Researcher: The target is the Pseudomonas energy transducer TonB: PQPPKPVEKKPEPPKEKPSEEPPSDTPPTQAPPQKSAQPSPGPSPQQLAAKASWEGTLLAHLQKYKKYPPGAQARGKEGLNRLKFVVDAEGNVLSYELVGLSGNADLDRATLDMIRRAQPLPKPPADMVKSGSIEIVAPFVYNIEKRRR

The starting antibody Fv, numbered sequentially along each chain, is: VH: DVQLQESGPSLVKPSQTLSLTCSVTGDSNGVYELSWIRKFPGNRLEYMGYVDIRGITYYNPSLKSRISITRDTSKNQYYLDLNSVTTEDTATYYCANQDKGYWGQGTLVTVSA VL: DIVLTQSPATLSVTPGNSVSLSCRASQSVFYLLHWYQQKSHESPRLLIKYGKTLESGIPSRFRGRGRGTRFRLSINSVETEDFGMYFCQQFSFSGDTFGGGTKLEIK

The two are predicted to dock like this:
Amino acid sequence: PQPPKPVEKKPEPPKEKPSEEPPSDTPPTQAPPQKSAQPSPGPSPQQLAAKASWEGTLLAHLQKYKKYPPGAQARGKEGLNRLKFVVDAEGNVLSYELVGLSGNADLDRATLDMIRRAQPLPKPPADMVKSGSIEIVAPFVYNIEKRRR
Amino acid sequence: DVQLQESGPSLVKPSQTLSLTCSVTGDSNGVYELSWIRKFPGNRLEYMGYVDIRGITYYNPSLKSRISITRDTSKNQYYLDLNSVTTEDTATYYCANQDKGYWGQGTLVTVSA
Amino acid sequence: DIVLTQSPATLSVTPGNSVSLSCRASQSVFYLLHWYQQKSHESPRLLIKYGKTLESGIPSRFRGRGRGTRFRLSINSVETEDFGMYFCQQFSFSGDTFGGGTKLEIK
Repeated sequence: PQPPKPVEKKPEPPKEKPSEEPPSDTPPTQAPPQKSAQPSPGPSPQQLAAKASWEGTLLAHLQKYKKYPPGAQARGKEGLNRLKFVVDAEGNVLSYELVGLSGNADLDRATLDMIRRAQPLPKPPADMVKSGSIEIVAPFVYNIEKRRR
Repeated sequence: DVQLQESGPSLVKPSQTLSLTCSVTGDSNGVYELSWIRKFPGNRLEYMGYVDIRGITYYNPSLKSRISITRDTSKNQYYLDLNSVTTEDTATYYCANQDKGYWGQGTLVTVSA
Repeated sequence: DIVLTQSPATLSVTPGNSVSLSCRASQSVFYLLHWYQQKSHESPRLLIKYGKTLESGIPSRFRGRGRGTRFRLSINSVETEDFGMYFCQQFSFSGDTFGGGTKLEIK
């Protein structure tokens, strides 16, 4: 009985970019019965629920550290920016970068200051950090609610 | 006030590239990003992506291999290219600035042989 | 993908009466949800930002409520100009999605 001699795949493309492209499938093997011949299924319902719960906890956590710059607030500056950040299994932020600008430099700086202060973040579920970290893109809103009698 | 207007062909053949332009006129100083959204027959809306003033883009993962969004700051125009279209890409295409709530009038593009 | 489910699909109302439209998200979107109105042959019109903030120029009979996974748009004393489609849009994580819409029509 000879096991098949696996051939090293052509060197993988550069480490997957943090893109939405699916990872490469593992080549099939013939020896084991069963489900190893299929691509990995999507996340289980339990995994989806854990992801959703963590994302909600994450947003609530970050909101506590978001500060509206007083000068920008006094001048009525509003906006939304988007931050890409990478989180490890312990909640540490390994990198961050604005991928959407608010149109106001003070609001954009405020979001960068916020992510630094908010560490450690809530720990991601283990399934989300299988490669050691996970990349998140999140929006941050600076809005002045008008209150009228 | 800001006005957005889409332009481009109304008919595209399968396998070709759908190319649209969004022209921004009026007081555009507050327009820091522009999105493309499409509405399919049957009223389903799909967010396609955006480009910001720096040229940084975001694309819906379902379109990522086929979509390109760019801008020309000197003309205040934004462009959508969608490669390898099929009849499933038949839709009304809108450009929009979601932060300020500005939307173009939309342009119907039919993909048909 | 975050799915937004709008209900009812169609709502018939006599002008003057009040209505409430529902948008439910498959996971929490916090307050990161907008409401739009779209009449036939027109572009969408932003009504409510961030779940509850009324957009400038929108009549006060429109009101948004909700946070997390459950959002509602209320229209007090519906006027004839209010008939048309209403959509919710979320923009919380890794991609914006829209609900399927509610058609508000005259009874």

Modeller: All structures and substitution effects here are computed predictions, not measurements.

Researcher: Heavy-chain E33, in CDR-H1, grazes target R82. Would one anticipate the E33->V variant to bind less well than the starting design?

Modeller: No, better binding is anticipated, and it becomes the current lead. The antibody repositions, V33 brushes target L101, and light-chain F93 gains contact with target A138. An uncharged side chain may sit more comfortably beside that leucine.

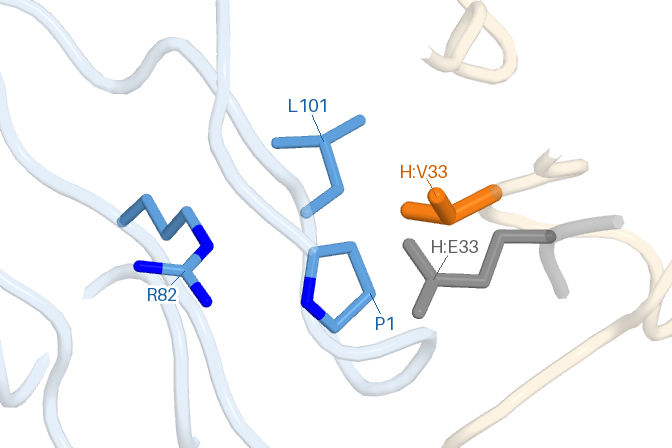
Heavy-chain E33->V near target R82 and L101, with the old side chain gray, the new one orange and target residues blue. Dashes in these pictures mark polar contacts in a single prediction; the discussion ignores those that don't recur across predictions.

Researcher: Light-chain K52, in CDR-L2, now has only marginal contact with target E145. Does K52->S lose or gain predicted affinity?

Modeller: Neither, so the current lead stays. The binding orientation changes, and serine also skims E145. That charge pairing apparently contributes little.

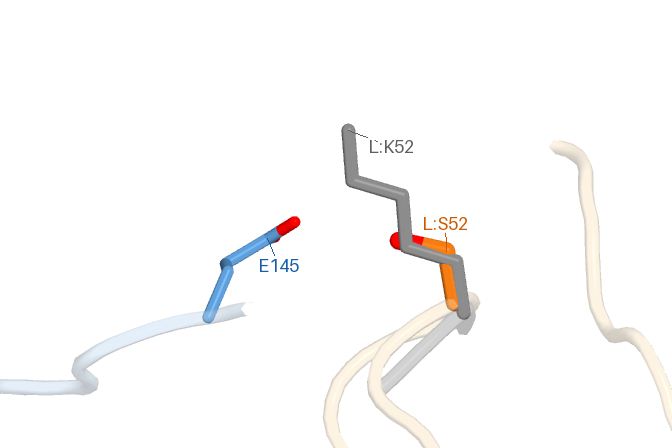
Light-chain K52->S beside target E145.

Researcher: Light-chain F91, in CDR-L3, rests against target L80. If we introduce F91->H, should we expect improvement?

Modeller: No, expect a large decline, so F91 stays. The variant has no reliably predicted binding arrangement, so its contacts are unknown. A smaller, polar ring is probably a poor partner for the hydrophobic L80.

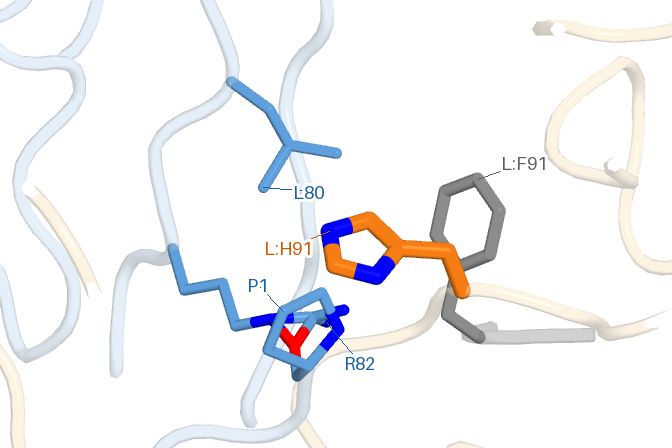
Light-chain F91->H, with the variant overlaid on the earlier design's pose, near target L80 and R82.

Researcher: Light-chain F93, in the same loop, lies against target E55, L59, I136 and A138. How does F93->L affect the computed favourability of binding?

Modeller: It goes up, making this the current lead. Leucine gives up I136 but holds the others, while light-chain F91 picks up target P139. A smaller hydrophobic group may let the loop settle better between the target's helix and strand.

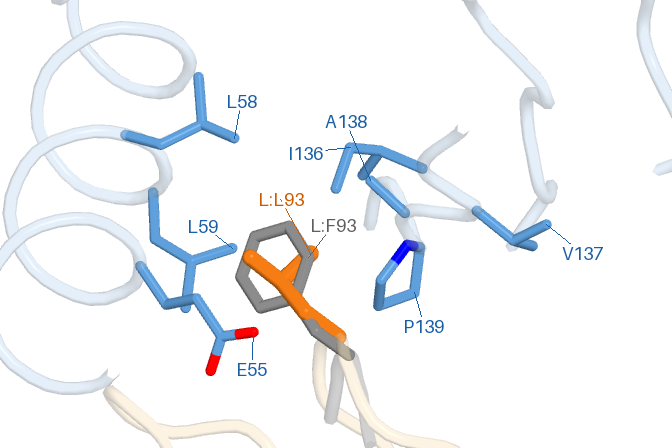
Light-chain F93->L among target E55, L58, L59 and I136 through P139.

Researcher: Between those two, light-chain S92 lightly contacts target L59, V137 and P139. Would you call S92->P a stronger or weaker binder?

Modeller: Much weaker, by prediction, and it is dropped. The antibody moves, and proline only grazes L59 and P139. Proline restricts the backbone and removes both the amide hydrogen and the hydroxyl, which could disturb a loop whose neighbouring side chains engage the target.

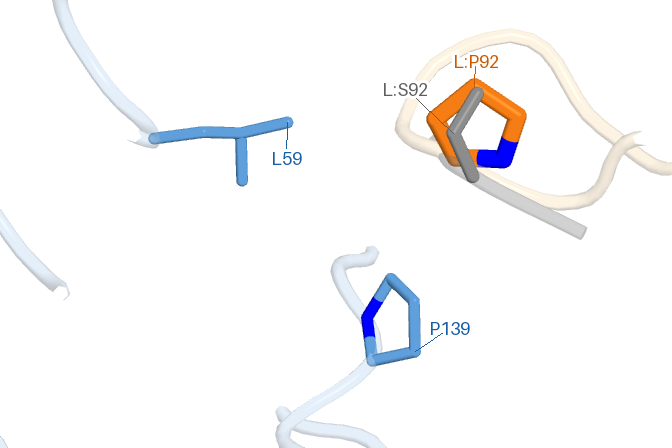
Light-chain S92->P near target L59 and P139.

Researcher: Heavy-chain D52, in CDR-H2, sits at the fringe of target V99, G100 and L101. Is D52->R expected to enhance or reduce affinity?

Modeller: It is expected to reduce it, so D52 stays. Arginine leans on V99, but the complex rearranges and heavy-chain R54 loses its hydrogen bond to the backbone of target L98. The added bulk, or a positive charge so near R54, may unsettle the loop.

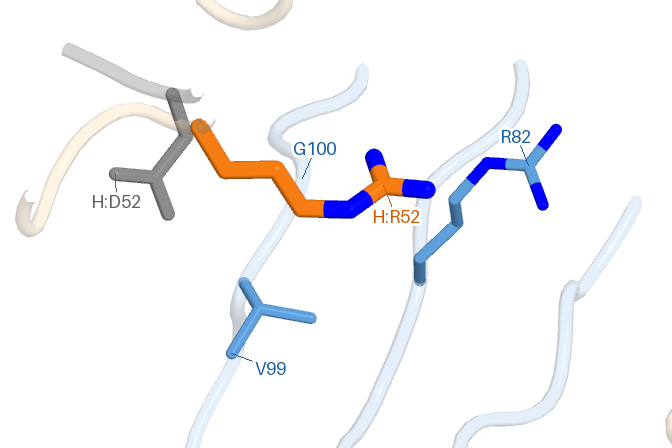
Heavy-chain D52->R, with the old binder overlaid on the new pose, near target R82, V99 and G100.

Researcher: Light-chain F30, in CDR-L1, covers L59, A60 and Q63 on the target's helix. Would one anticipate weaker binding from F30->L?

Modeller: No, one would anticipate better binding, and this is now the current lead. Leucine retains only Q63, which light-chain Y31 now also lies against. The smaller side chain may help its neighbour fit, despite touching less of the helix itself.

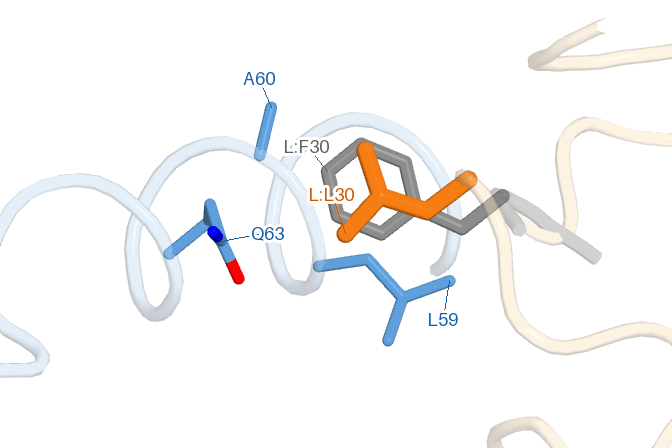
Light-chain F30->L beside target L59, A60 and Q63.

Researcher: Heavy-chain R54, in CDR-H2, hydrogen-bonds to the target's L98 backbone and rests on its L101. Does R54->K lose or gain affinity?

Modeller: Neither is predicted, and R54 is kept. In an altered arrangement, lysine leaves both partners and meets target P11. Either that compensates or the hydrogen bond matters little, which suggests its loss alone does not explain the D52->R result.

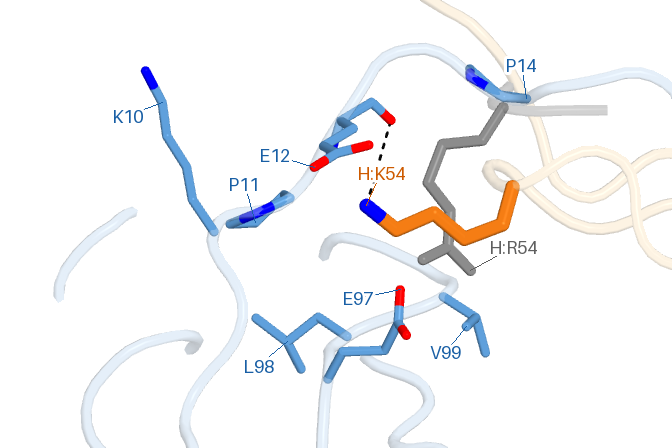
Heavy-chain R54->K, with the old binder overlaid on the new pose, near target P11, L98 and V99.

Researcher: Light-chain D96, in CDR-L3, forms a salt bridge with target R82. Should we expect D96->F to improve the binder?

Modeller: No, expect a decline, so the aspartate stays. The antibody reorients, phenylalanine lies against R82, and the backbone of light-chain F91 gains a hydrogen bond to that arginine. These apparently fail to make up for the lost charge pair.

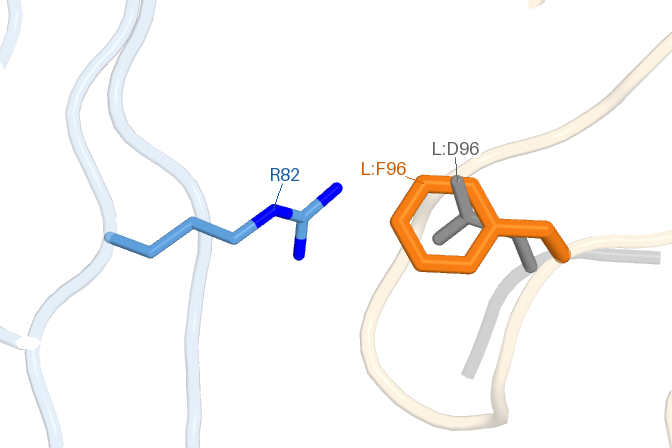
Light-chain D96->F beside target R82.

Researcher: Heavy-chain Y32, in CDR-H1, sits against target G103. What does Y32->K do to the favourability of binding?

Modeller: It is essentially unaffected in the prediction, and the current lead stands. The placement changes, with lysine just reaching target L101 and G103. This target loop does not seem to require an aromatic partner.

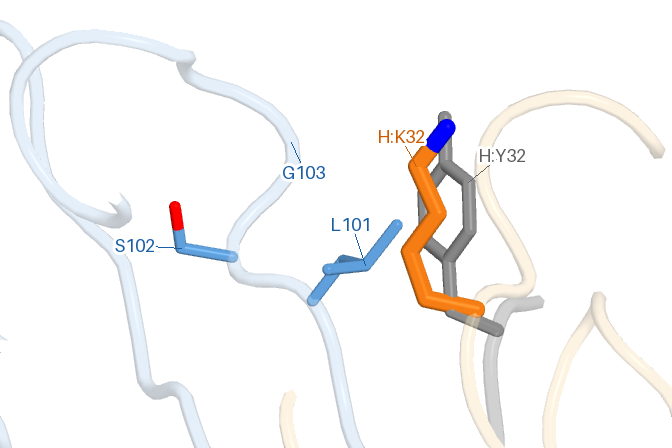
Heavy-chain Y32->K near target L101, S102 and G103.

Researcher: Light-chain L32, in CDR-L1, contacts target P139. Does L32->F make a stronger or weaker binder?

Modeller: Neither; predicted binding is comparable, so leucine stays. The ring reaches target L59 and V141 as well as P139. There appears to be room for a larger hydrophobic group, but the extra contact brings no clear benefit.

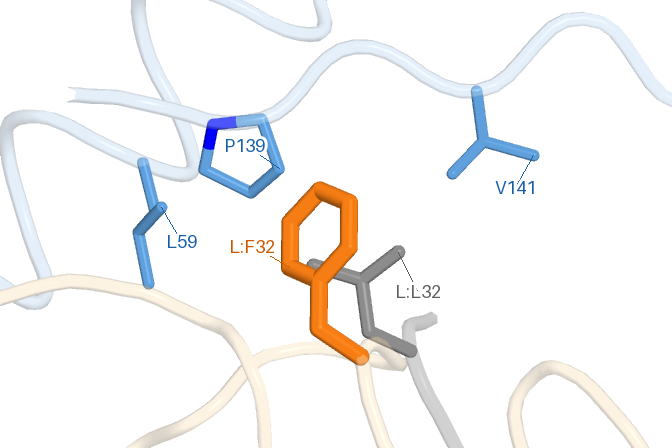
Light-chain L32->F among target L59, P139 and V141.

Researcher: Next door, light-chain Y31 hydrogen-bonds to target Q63 and K66 and nestles against Q63 and V141. Is Y31->F expected to be affinity-enhancing or affinity-reducing?

Modeller: It is expected to be neither, and tyrosine is kept. The hydrogen bonds vanish, but the ring holds Q63 and V141, and an adjustment of the complex brings heavy-chain I53 against target L101. The hydroxyl looks dispensable, though that new contact may mask a cost.

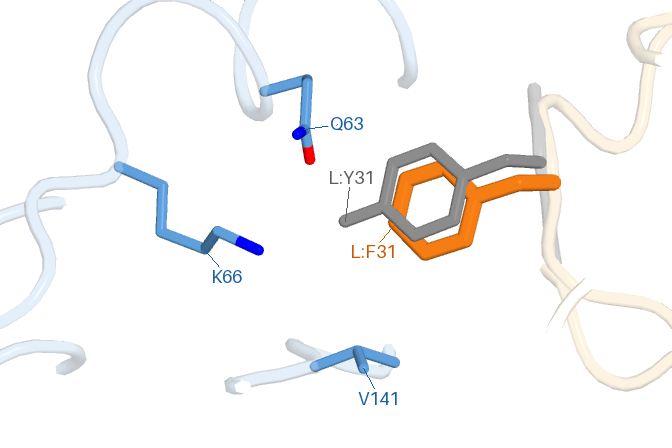
Light-chain Y31->F near target Q63, K66 and V141.

Researcher: Light-chain S94, in CDR-L3, hydrogen-bonds to target K51 and E55. Would one anticipate S94->A to bind less well than the current lead?

Modeller: No, comparable binding is anticipated, and serine stays. Alanine forms neither bond and only brushes E55. Water may satisfy those charged side chains about as well as the serine does.

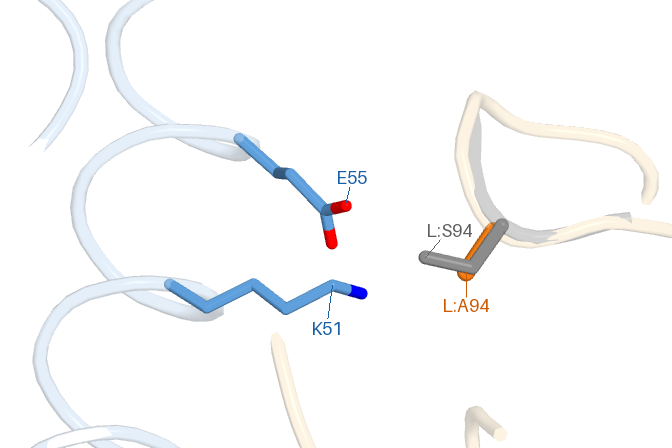
Light-chain S94->A beside target K51 and E55.

Researcher: Light-chain L93 in the current lead contacts target E55, L59 and A138. Does L93->I lose or gain predicted affinity?

Modeller: Neither, so leucine remains. Isoleucine keeps E55 and L59 and trades A138 for target L58. The site seems to accept either branching pattern at this size.

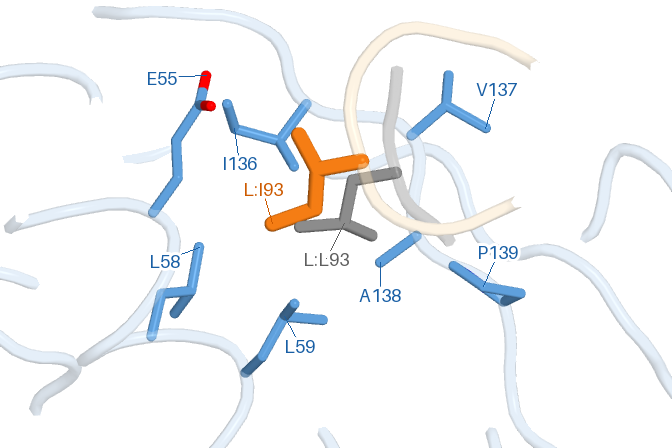
Light-chain L93->I among target E55, L58, L59 and I136 through P139.

Researcher: Light-chain S92 now rests against target L59. If we introduce S92->V, should we expect improvement?

Modeller: No, expect a steep decline, so serine stays. Valine still meets L59, but the antibody is displaced and light-chain S94 loses its hydrogen bond to target E55. Given S94->A, that loss is unlikely to explain much. Since proline also fares badly, the position probably needs serine's small size, its hydroxyl or the loop shape it allows.

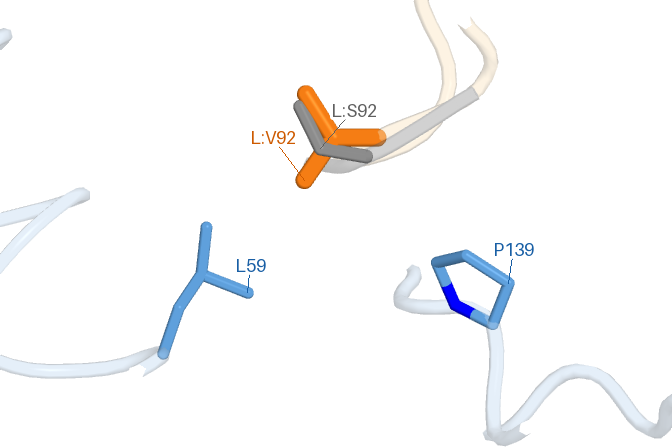
Light-chain S92->V near target L59 and P139.

Researcher: Which design comes out best overall?

Modeller: The one carrying heavy-chain E33->V with light-chain F93->L and F30->L. It is predicted to bind far better than the start, with a confidently modelled interface: VH: DVQLQESGPSLVKPSQTLSLTCSVTGDSNGVYVLSWIRKFPGNRLEYMGYVDIRGITYYNPSLKSRISITRDTSKNQYYLDLNSVTTEDTATYYCANQDKGYWGQGTLVTVSA VL: DIVLTQSPATLSVTPGNSVSLSCRASQSVLYLLHWYQQKSHESPRLLIKYGKTLESGIPSRFRGRGRGTRFRLSINSVETEDFGMYFCQQFSLSGDTFGGGTKLEIK

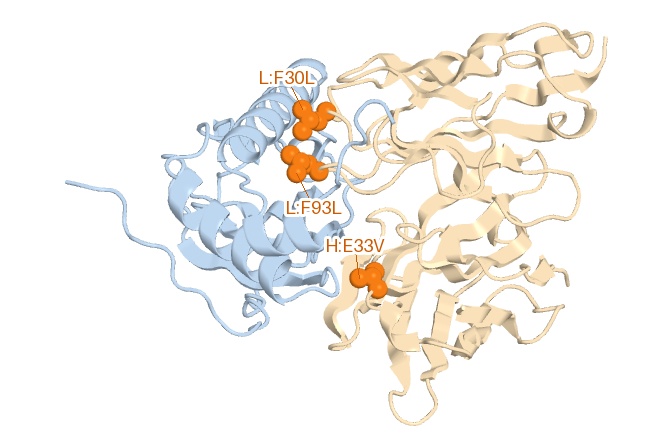
The whole final complex, with the target pale blue, the binder pale orange and side chains that differ from the start as orange spheres.

Researcher: What does this target want from a binder?

Modeller: The predictions favor a well-fitted CDR-L3 spanning the target's helix and strands. That means light-chain F91 against target L80 and P139, serine at 92 beside target L59, leucine or isoleucine at 93, and the acidic D96 paired with target R82. They also prefer leucine to phenylalanine at light-chain 30, by target Q63, and valine to glutamate at heavy-chain 33, which ends up against target G100. Heavy-chain Y50 and I56 contact target V99, but their importance is untested.

Taken singly, the polar contacts of light-chain Y31, K52 and S94 and heavy-chain R54 appear negotiable, as does the ring of heavy-chain Y32. The predictions argue against histidine at light-chain 91, proline or valine at 92, trading the salt bridge at 96 for an aromatic ring, and arginine at heavy-chain 52. Fit appears to count for more here than added bulk.